Stepwise mutation of a nanobody against a sigma factor-like DNA-binding protein

The target was a sigma factor-like helix-turn-helix DNA-binding protein from Acidithiobacillus.

Target sequence: MARSSIIATPTQLAALLKRLRLDHALTQKQLGEKMGLSQERISVIESHPEKLSIDQFLTVLMVLDARMEIRTGSSAVADTGNDEAEPW

Starting nanobody, numbered sequentially along the chain: QVQLQESGGGLVQPGGSLRLSCAASGLFAIPLGASWYRQAPGKERELVATTNFLGDETQYADSVKGRFTISRDNAKNTVSLQMNSLKPEDTAVYYCNLRVPVRGGAEDYWGQGTQVTVSS

Predicted starting complex, target first:
Amino acid sequence: MARSSIIATPTQLAALLKRLRLDHALTQKQLGEKMGLSQERISVIESHPEKLSIDQFLTVLMVLDARMEIRTGSSAVADTGNDEAEPW
Amino acid sequence: QVQLQESGGGLVQPGGSLRLSCAASGLFAIPLGASWYRQAPGKERELVATTNFLGDETQYADSVKGRFTISRDNAKNTVSLQMNSLKPEDTAVYYCNLRVPVRGGAEDYWGQGTQVTVSS
């Protein structure tokens, strides 16, 4: 089941990272093994994700099989009557 | 696909310096770790230097501590090894290794190696 989360604060970001790790049934140590980091370093990342650079944060998401989507403006603006599937 | 290319090797006198560079192409995320290994003739490949995902911890083989410095530049997708005070014992083929994130995990990539020769 695909899920999305609204992230507006560092506290929400920390909760997201913990949820993603738990969704994969990973301990902090196991995630650390995937990332080449100690359990203690993973704990710090989960508590203070705002200290990651953007490229580091996106990398953590990739390892956890997650993607960031940015939603802008009203969703109604993006769909101005085209009801056919885009070719690709 | 990720490809690594080392450069900067060559012949140098004892006490000299070289700077190795590893350029990565095809990267789609910053590496989880970057390392330099070396292999002298008749010996097993050994770890020389490594740095972690955050870039805040480095480890060096005892034989190179104080003389070699690993650095990485995520914006340029490069990893470098500054080698100072070179000794004949440093003669080897040097290999770059990147641990690259993939969806749900990580994969290791290796360069083809660059020769460093330190001759008296």

All structures and binding outcomes described here were predicted computationally, and none was measured in an assay.

The first step put aspartate in place of Phe53, leucine in place of Pro101 and lysine in place of Gly104 in the binder. Phe53, in CDR2, had lain against target Met35, Leu37, Gln56, Thr59 and Val60. In CDR3, Pro101 had touched target Thr59 and Met62, and Gly104 had shared a backbone hydrogen bond with that methionine. So mutated, the binder was predicted to bind far less readily than the starting design, which remained the baseline. No reliable pose emerged. Placing a charge against largely nonpolar residues may have been costly, but the mutations could not be judged separately.

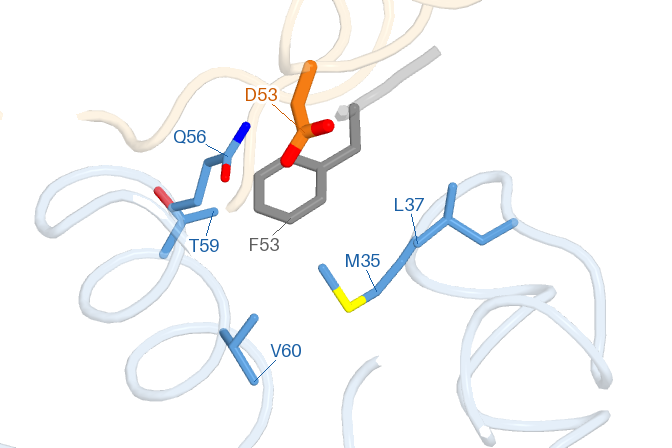
Aspartate (orange) in place of Phe53 (gray), laid onto the earlier design's pose beside target Met35, Leu37, Gln56, Thr59 and Val60 (blue). In every panel, a dashed line is a polar contact in that particular model; only those that persist from model to model count as bonds in the text.

Step 2 put phenylalanine in place of Gly105, a CDR3 residue that had only grazed target Lys34 and Val63. Adding this mutation was expected to weaken binding, and it was dropped. The ring found no lasting target contact, although binder Ile30 gained a backbone hydrogen bond to target Thr59. The loop may have given up glycine's flexibility for no packing in return.

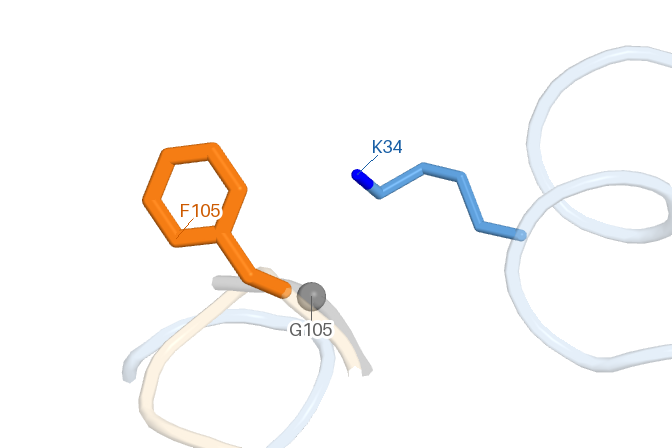
Phenylalanine in place of Gly105, with target Lys34.

Step 3 combined threonine in place of Asn52, asparagine in place of Phe53 and leucine in place of Gly104. Asn52, in CDR2, had rested on target Leu37, Phe53 had covered the adjoining patch, and Gly104 had bonded to the backbone of target Met62. The variant's modelled affinity was lower than that of the baseline, which was retained. Its placement was too uncertain to assign contacts, and no single mutation could be blamed.

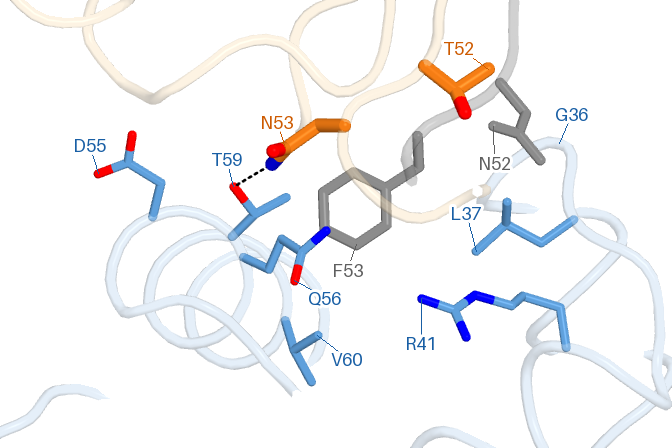
Asparagine in place of Phe53 and threonine in place of Asn52, with target residues including Leu37, Arg41, Gln56 and Val60.

Step 4 put glutamate in place of Pro101, which had sat against target Thr59 and Met62. With this mutation the binder was predicted to engage the target much less readily, and the baseline stood. No dependable pose was obtained. Proline both offers a compact nonpolar surface and restrains the backbone, and a flexible, charged residue probably served neither purpose.

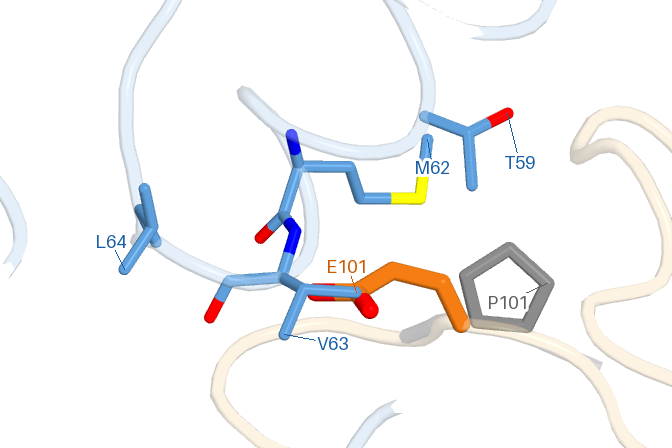
Glutamate in place of Pro101, laid onto the earlier design's pose beside target Thr59, Met62, Val63 and Leu64.

Step 5 tested asparagine alone in place of Phe53, whose ring had contacted target Met35, Leu37, Gln56, Thr59 and Val60. The mutation was expected to make binding much weaker and was discarded. The binder could not be placed reliably. A small polar amide was presumably a poor cover for the target's methionine, leucine and valine. Why the same mutation did less harm in the combination of step 3 was unclear.

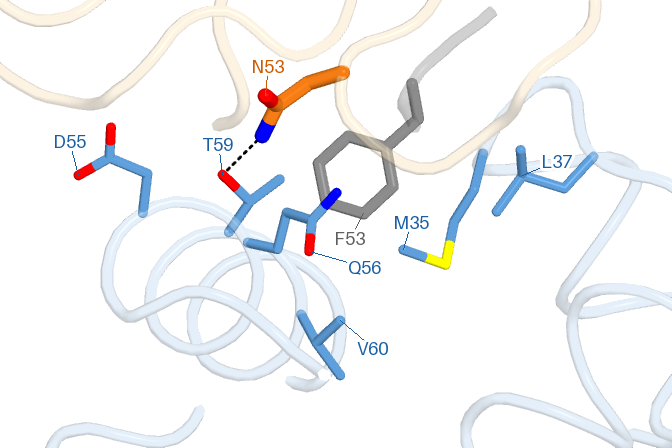
Asparagine in place of Phe53, with target Met35, Leu37, Asp55, Gln56, Thr59 and Val60.

Step 6 put leucine in place of Phe53, over the same target patch. This variant's predicted affinity was higher, and it became the baseline. Leu53 packed against target Gln56 and Thr59 and made a backbone hydrogen bond to Gln56, while giving up the ring's other contacts. Target Thr59 also gained a backbone hydrogen bond from binder Ile30 and packing from binder Leu32, and binder Arg103 no longer lay near the like charge of target Arg67. Leucine may have kept the position hydrophobic while letting the surrounding loops settle more favorably.

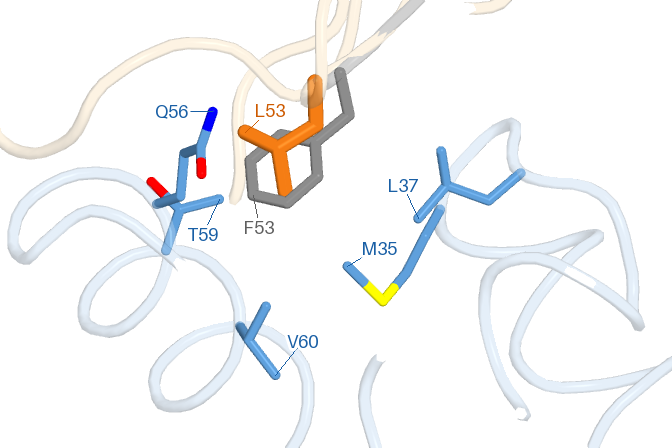
Leucine in place of Phe53, with target Met35, Leu37, Gln56, Thr59 and Val60.

Step 7 put glutamine in place of Gly104, whose backbone in the new baseline hydrogen-bonded to target Lys34 and Met62. Carrying glutamine, the binder was computed to bind far less readily, and glycine was kept. There was no trustworthy pose to inspect. A close backbone approach to the target helix may leave little room for a side chain, or require a conformation that glycine adopts most easily.

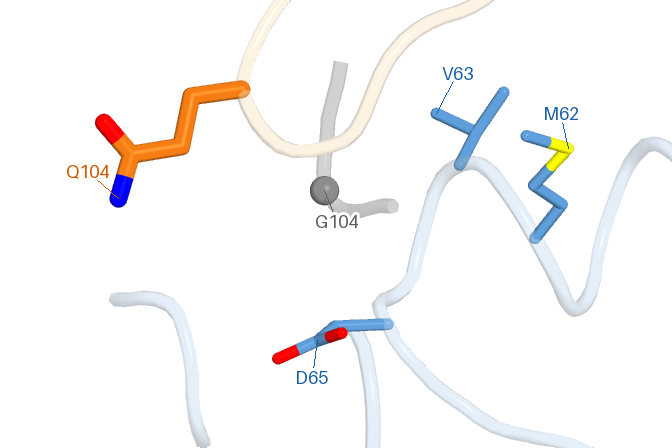
Glutamine in place of Gly104, with target Met62, Val63 and Asp65.

Step 8 introduced leucine alone in place of Pro101, the partner of target Thr59 and Met62. This mutation was expected to weaken binding greatly and was not carried forward. The complex could not be modelled with confidence. Since leucine and glutamate both fared badly, nonpolar character seemed insufficient here, and proline's shape or its restraint of CDR3 probably mattered.

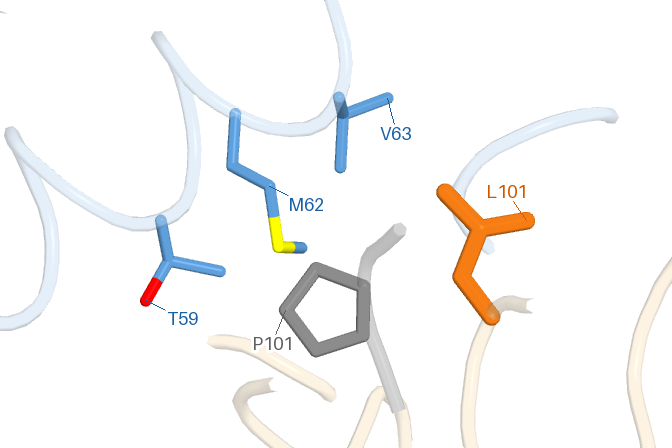
Leucine in place of Pro101, with target Thr59, Met62 and Val63.

Step 9 put phenylalanine in place of Leu54, a CDR2 residue then touching target Leu37, Arg41 and Ile45. The variant's computed affinity exceeded that of the baseline, which it replaced. Phe54 preserved those contacts and also reached target Leu52 and Gln56, although binder Leu53 lost its backbone hydrogen bond to target Gln56. The larger ring likely covered this mostly hydrophobic surface more completely, outweighing the lost bond.

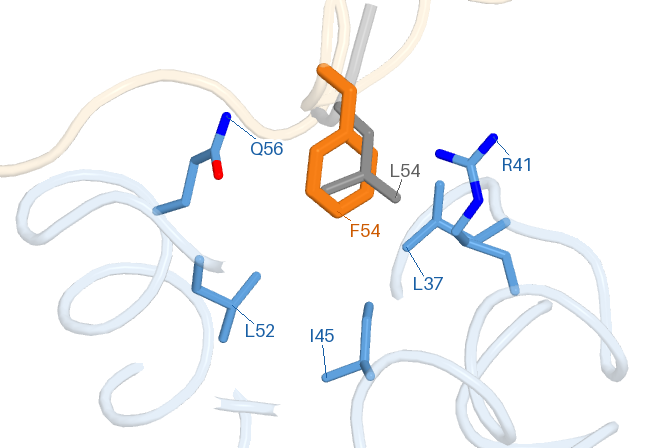
Phenylalanine in place of Leu54, with target Leu37, Arg41, Ile45, Leu52 and Gln56.

Step 10 combined asparagine in place of Leu53, leucine in place of Phe54 and lysine in place of Val102. Leu53 had touched target Gln56 and Thr59, Phe54 had covered the surface around target Ile45, and Val102 in CDR3 had brushed target Met62 and Val63. The resulting binder was predicted to bind much less readily and was set aside. It had no reliable pose. Reduced hydrophobic packing by CDR2 would agree with steps 5 and 9, but the lysine's contribution was unknown.

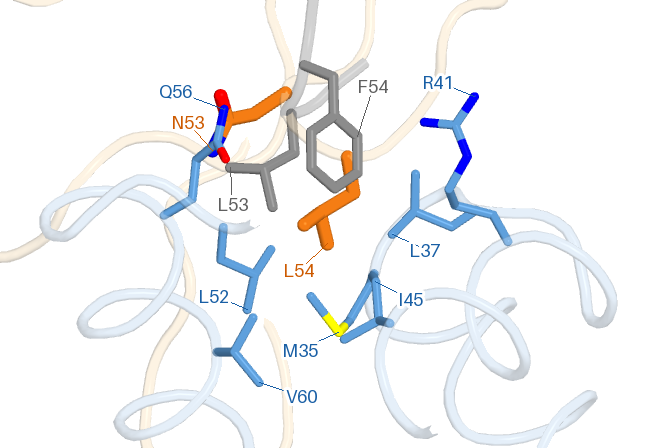
Leucine in place of Phe54 and asparagine in place of Leu53, laid onto the earlier design's pose beside target residues including Met35, Leu37, Ile45 and Gln56.

Step 11 put tyrosine in place of Phe54, which had nestled among target Leu37, Arg41, Ile45, Leu52 and Gln56. Adding this hydroxyl group was expected to make binding far weaker, so phenylalanine stayed. The variant's contacts could not be established. Possibly the hydroxyl crowded the site, or would have had to shed water without finding a hydrogen-bond partner.

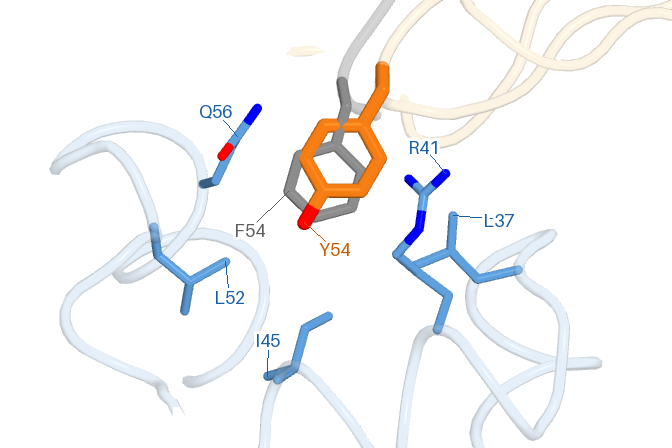
Tyrosine in place of Phe54, with target Leu37, Arg41, Ile45, Leu52 and Gln56.

Step 12 put lysine in place of Ile30 in CDR1. The isoleucine had packed against target Asp55 and Gln56, with a backbone hydrogen bond to target Thr59. Predicted affinity fell far below that of the baseline, and the mutation was rejected. Lys30 nevertheless kept those contacts and added a salt bridge to target Asp55, while binder Gly104 lost its hydrogen bond to target Lys34. The contacts did not readily explain so large a decline, though partly burying the charge may have cost more than the salt bridge returned.

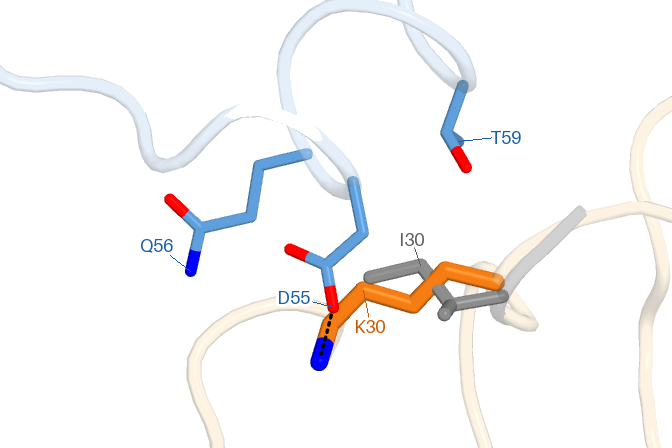
Lysine in place of Ile30, with target Asp55, Gln56 and Thr59.

Step 13 put histidine in place of Leu53, which had rested against target Gln56 and Thr59. So altered, the binder was modelled as binding far less readily, and the baseline was unchanged. No convincing pose was found. Taken with the asparagine result, this suggested that the position needed hydrophobicity, which a polar ring could not supply.

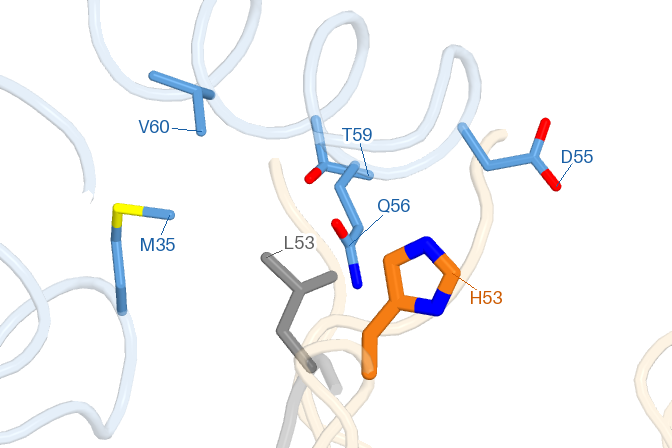
Histidine in place of Leu53, with target Met35, Asp55, Gln56, Thr59 and Val60.

Step 14 put arginine in place of Gly105, then in marginal contact with target Lys34, Met62 and Val63. Introducing arginine was expected to weaken binding sharply, and it was not retained. Like phenylalanine before it, the new residue made no stable target contact, so the contacts offered little explanation. A bulky side chain may have disturbed the loop, and a positive charge near target Lys34 could have added to the penalty.

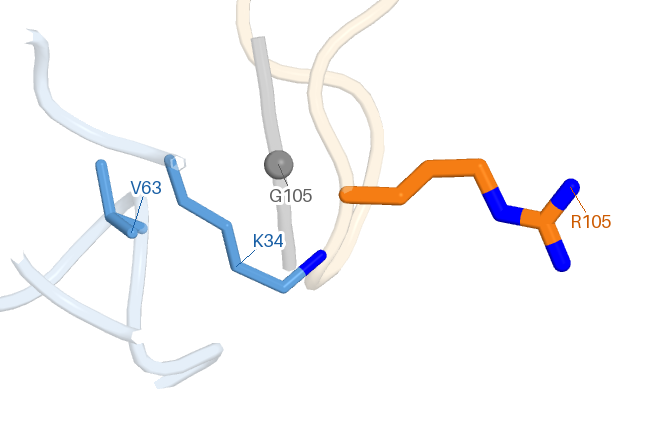
Arginine in place of Gly105, with target Lys34 and Val63.

Step 15 combined glycine in place of Ala29, alanine in place of Gly33 and phenylalanine in place of Leu53. In CDR1, Ala29 had touched target Met62 and Gly33 had made no steady target contact, while Leu53 had met target Gln56 and Thr59. The variant's modelled affinity was higher, and all three mutations entered the baseline. Gly29 only skimmed target Thr59, Ala33 still lacked a stable contact, and Phe53 again spanned target Met35, Leu37, Gln56, Thr59 and Val60. Binder Ile30 replaced Leu32 in packing against target Thr59, and binder Gly104 lost its bond to target Lys34. Because leucine had been preferred in step 6, the better residue at position 53 may depend on Phe54 or on the shape of CDR1. Alternatively, the CDR1 mutations may have supplied the gain themselves.

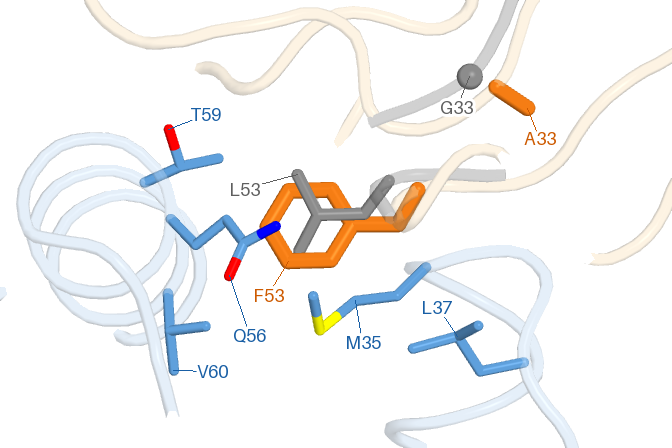
Phenylalanine in place of Leu53 and alanine in place of Gly33, with target Met35, Leu37, Gln56, Thr59 and Val60.

Step 16 put lysine in place of Arg99, a CDR3 residue that had scarcely reached target Glu33 and Lys34. With lysine, the binder was predicted to bind about as before, and the baseline kept arginine. Lys99 made only glancing contact with target Lys34. Exchanging one positive side chain for another at the rim of the interface probably altered little.

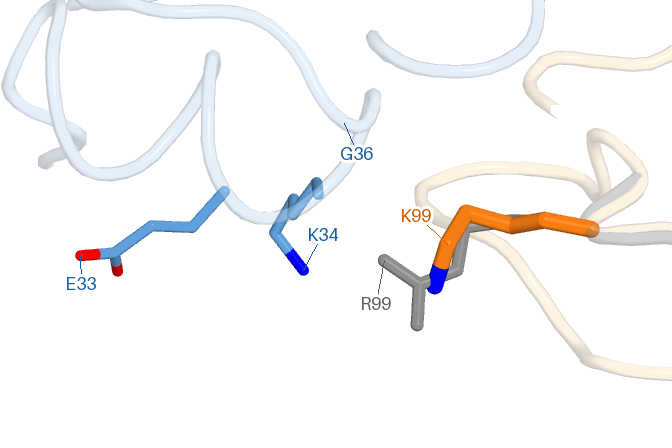
Lysine in place of Arg99, with target Glu33, Lys34 and Gly36.

Step 17 combined tyrosine in place of Phe53, glutamate in place of Asp56 and serine in place of Gly105. Phe53 had covered the patch around target Met35 and Val60, Asp56 in CDR2 had formed a salt bridge with target Arg41, and Gly105 had shared a backbone hydrogen bond with target Val63. Together the mutations were expected to make binding much weaker, and none was kept. Tyr53 made a backbone hydrogen bond to target Gln56 but lost the former packing. Glu56 exchanged the salt bridge for packing against target Leu37 and Arg41 and hydrogen bonds to target Ser38, while Ser105 preserved the backbone bond. Binder Phe54 lost contact with target Arg41 and gained Thr59 and Val60. The lost packing and salt bridge were plausible causes, but their effects could not be separated.

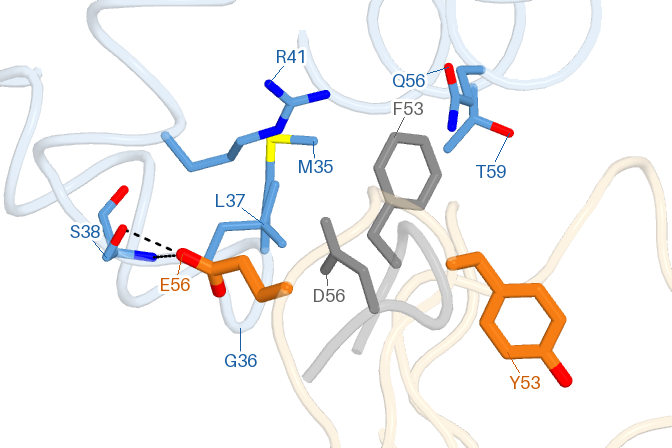
Tyrosine in place of Phe53 and glutamate in place of Asp56, with target residues including Leu37, Ser38, Arg41 and Gln56.

Step 18 put glutamate in place of Ala106, a CDR3 residue that had lightly touched target Lys34. Predicted affinity was about the same as that of the baseline, which was retained. Glu106 packed against the lysine and formed a salt bridge with it. At the edge of an interface, such a pair may gain little over the interactions both charges already make with water.

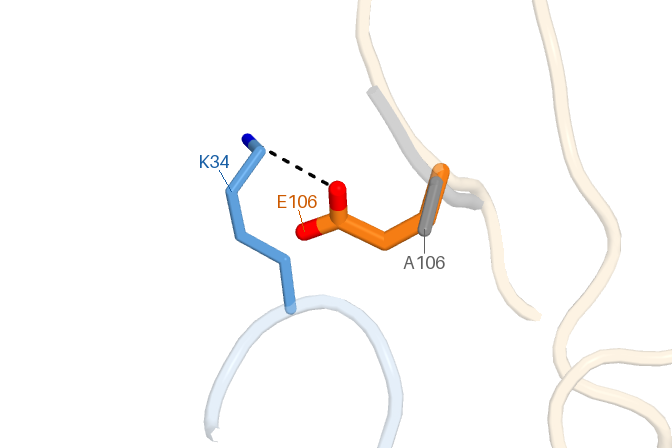
Glutamate in place of Ala106, with target Lys34.

The best design overall came from step 15. It carried glycine in place of Ala29, alanine in place of Gly33 and phenylalanine in place of Leu54, with position 53 restored to phenylalanine. It was predicted to bind far better than the starting design, and its interface was modelled with moderate confidence.

Final sequence: QVQLQESGGGLVQPGGSLRLSCAASGLFGIPLAASWYRQAPGKERELVATTNFFGDETQYADSVKGRFTISRDNAKNTVSLQMNSLKPEDTAVYYCNLRVPVRGGAEDYWGQGTQVTVSS

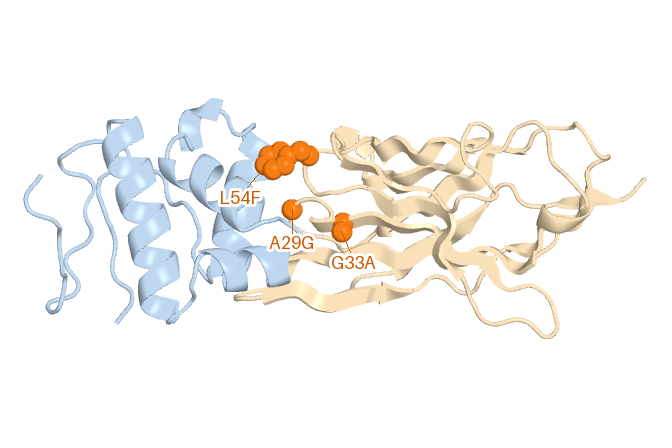
The whole final complex, with the target in pale blue, the binder in pale orange and the side chains that differ from the start as orange spheres.

Overall, the predictions favored a hydrophobic pair at binder positions 53 and 54, covering target Met35, Leu37, Ile45, Leu52 and Val60. Position 53 suited phenylalanine or leucine, and position 54 preferred phenylalanine to leucine or tyrosine. Along the target helix from Asp55 to Val63, they favored isoleucine at binder position 30, proline at 101, and glycines at 104 and 105, which bonded to the backbone of target Met62 and Val63. Packing by binder Phe28, Leu32 and Asn52 completed the modelled interface, with salt bridges from binder Asp56 and Glu57 to target Arg41 and from binder Arg103 to target Asp65, although none of these was tested alone. New salt bridges at binder positions 30 and 106 brought no predicted gain. The changes to avoid, by these predictions, were polar groups at 53 or 54, lysine at 30, replacement of Pro101, and large side chains at 104 or 105.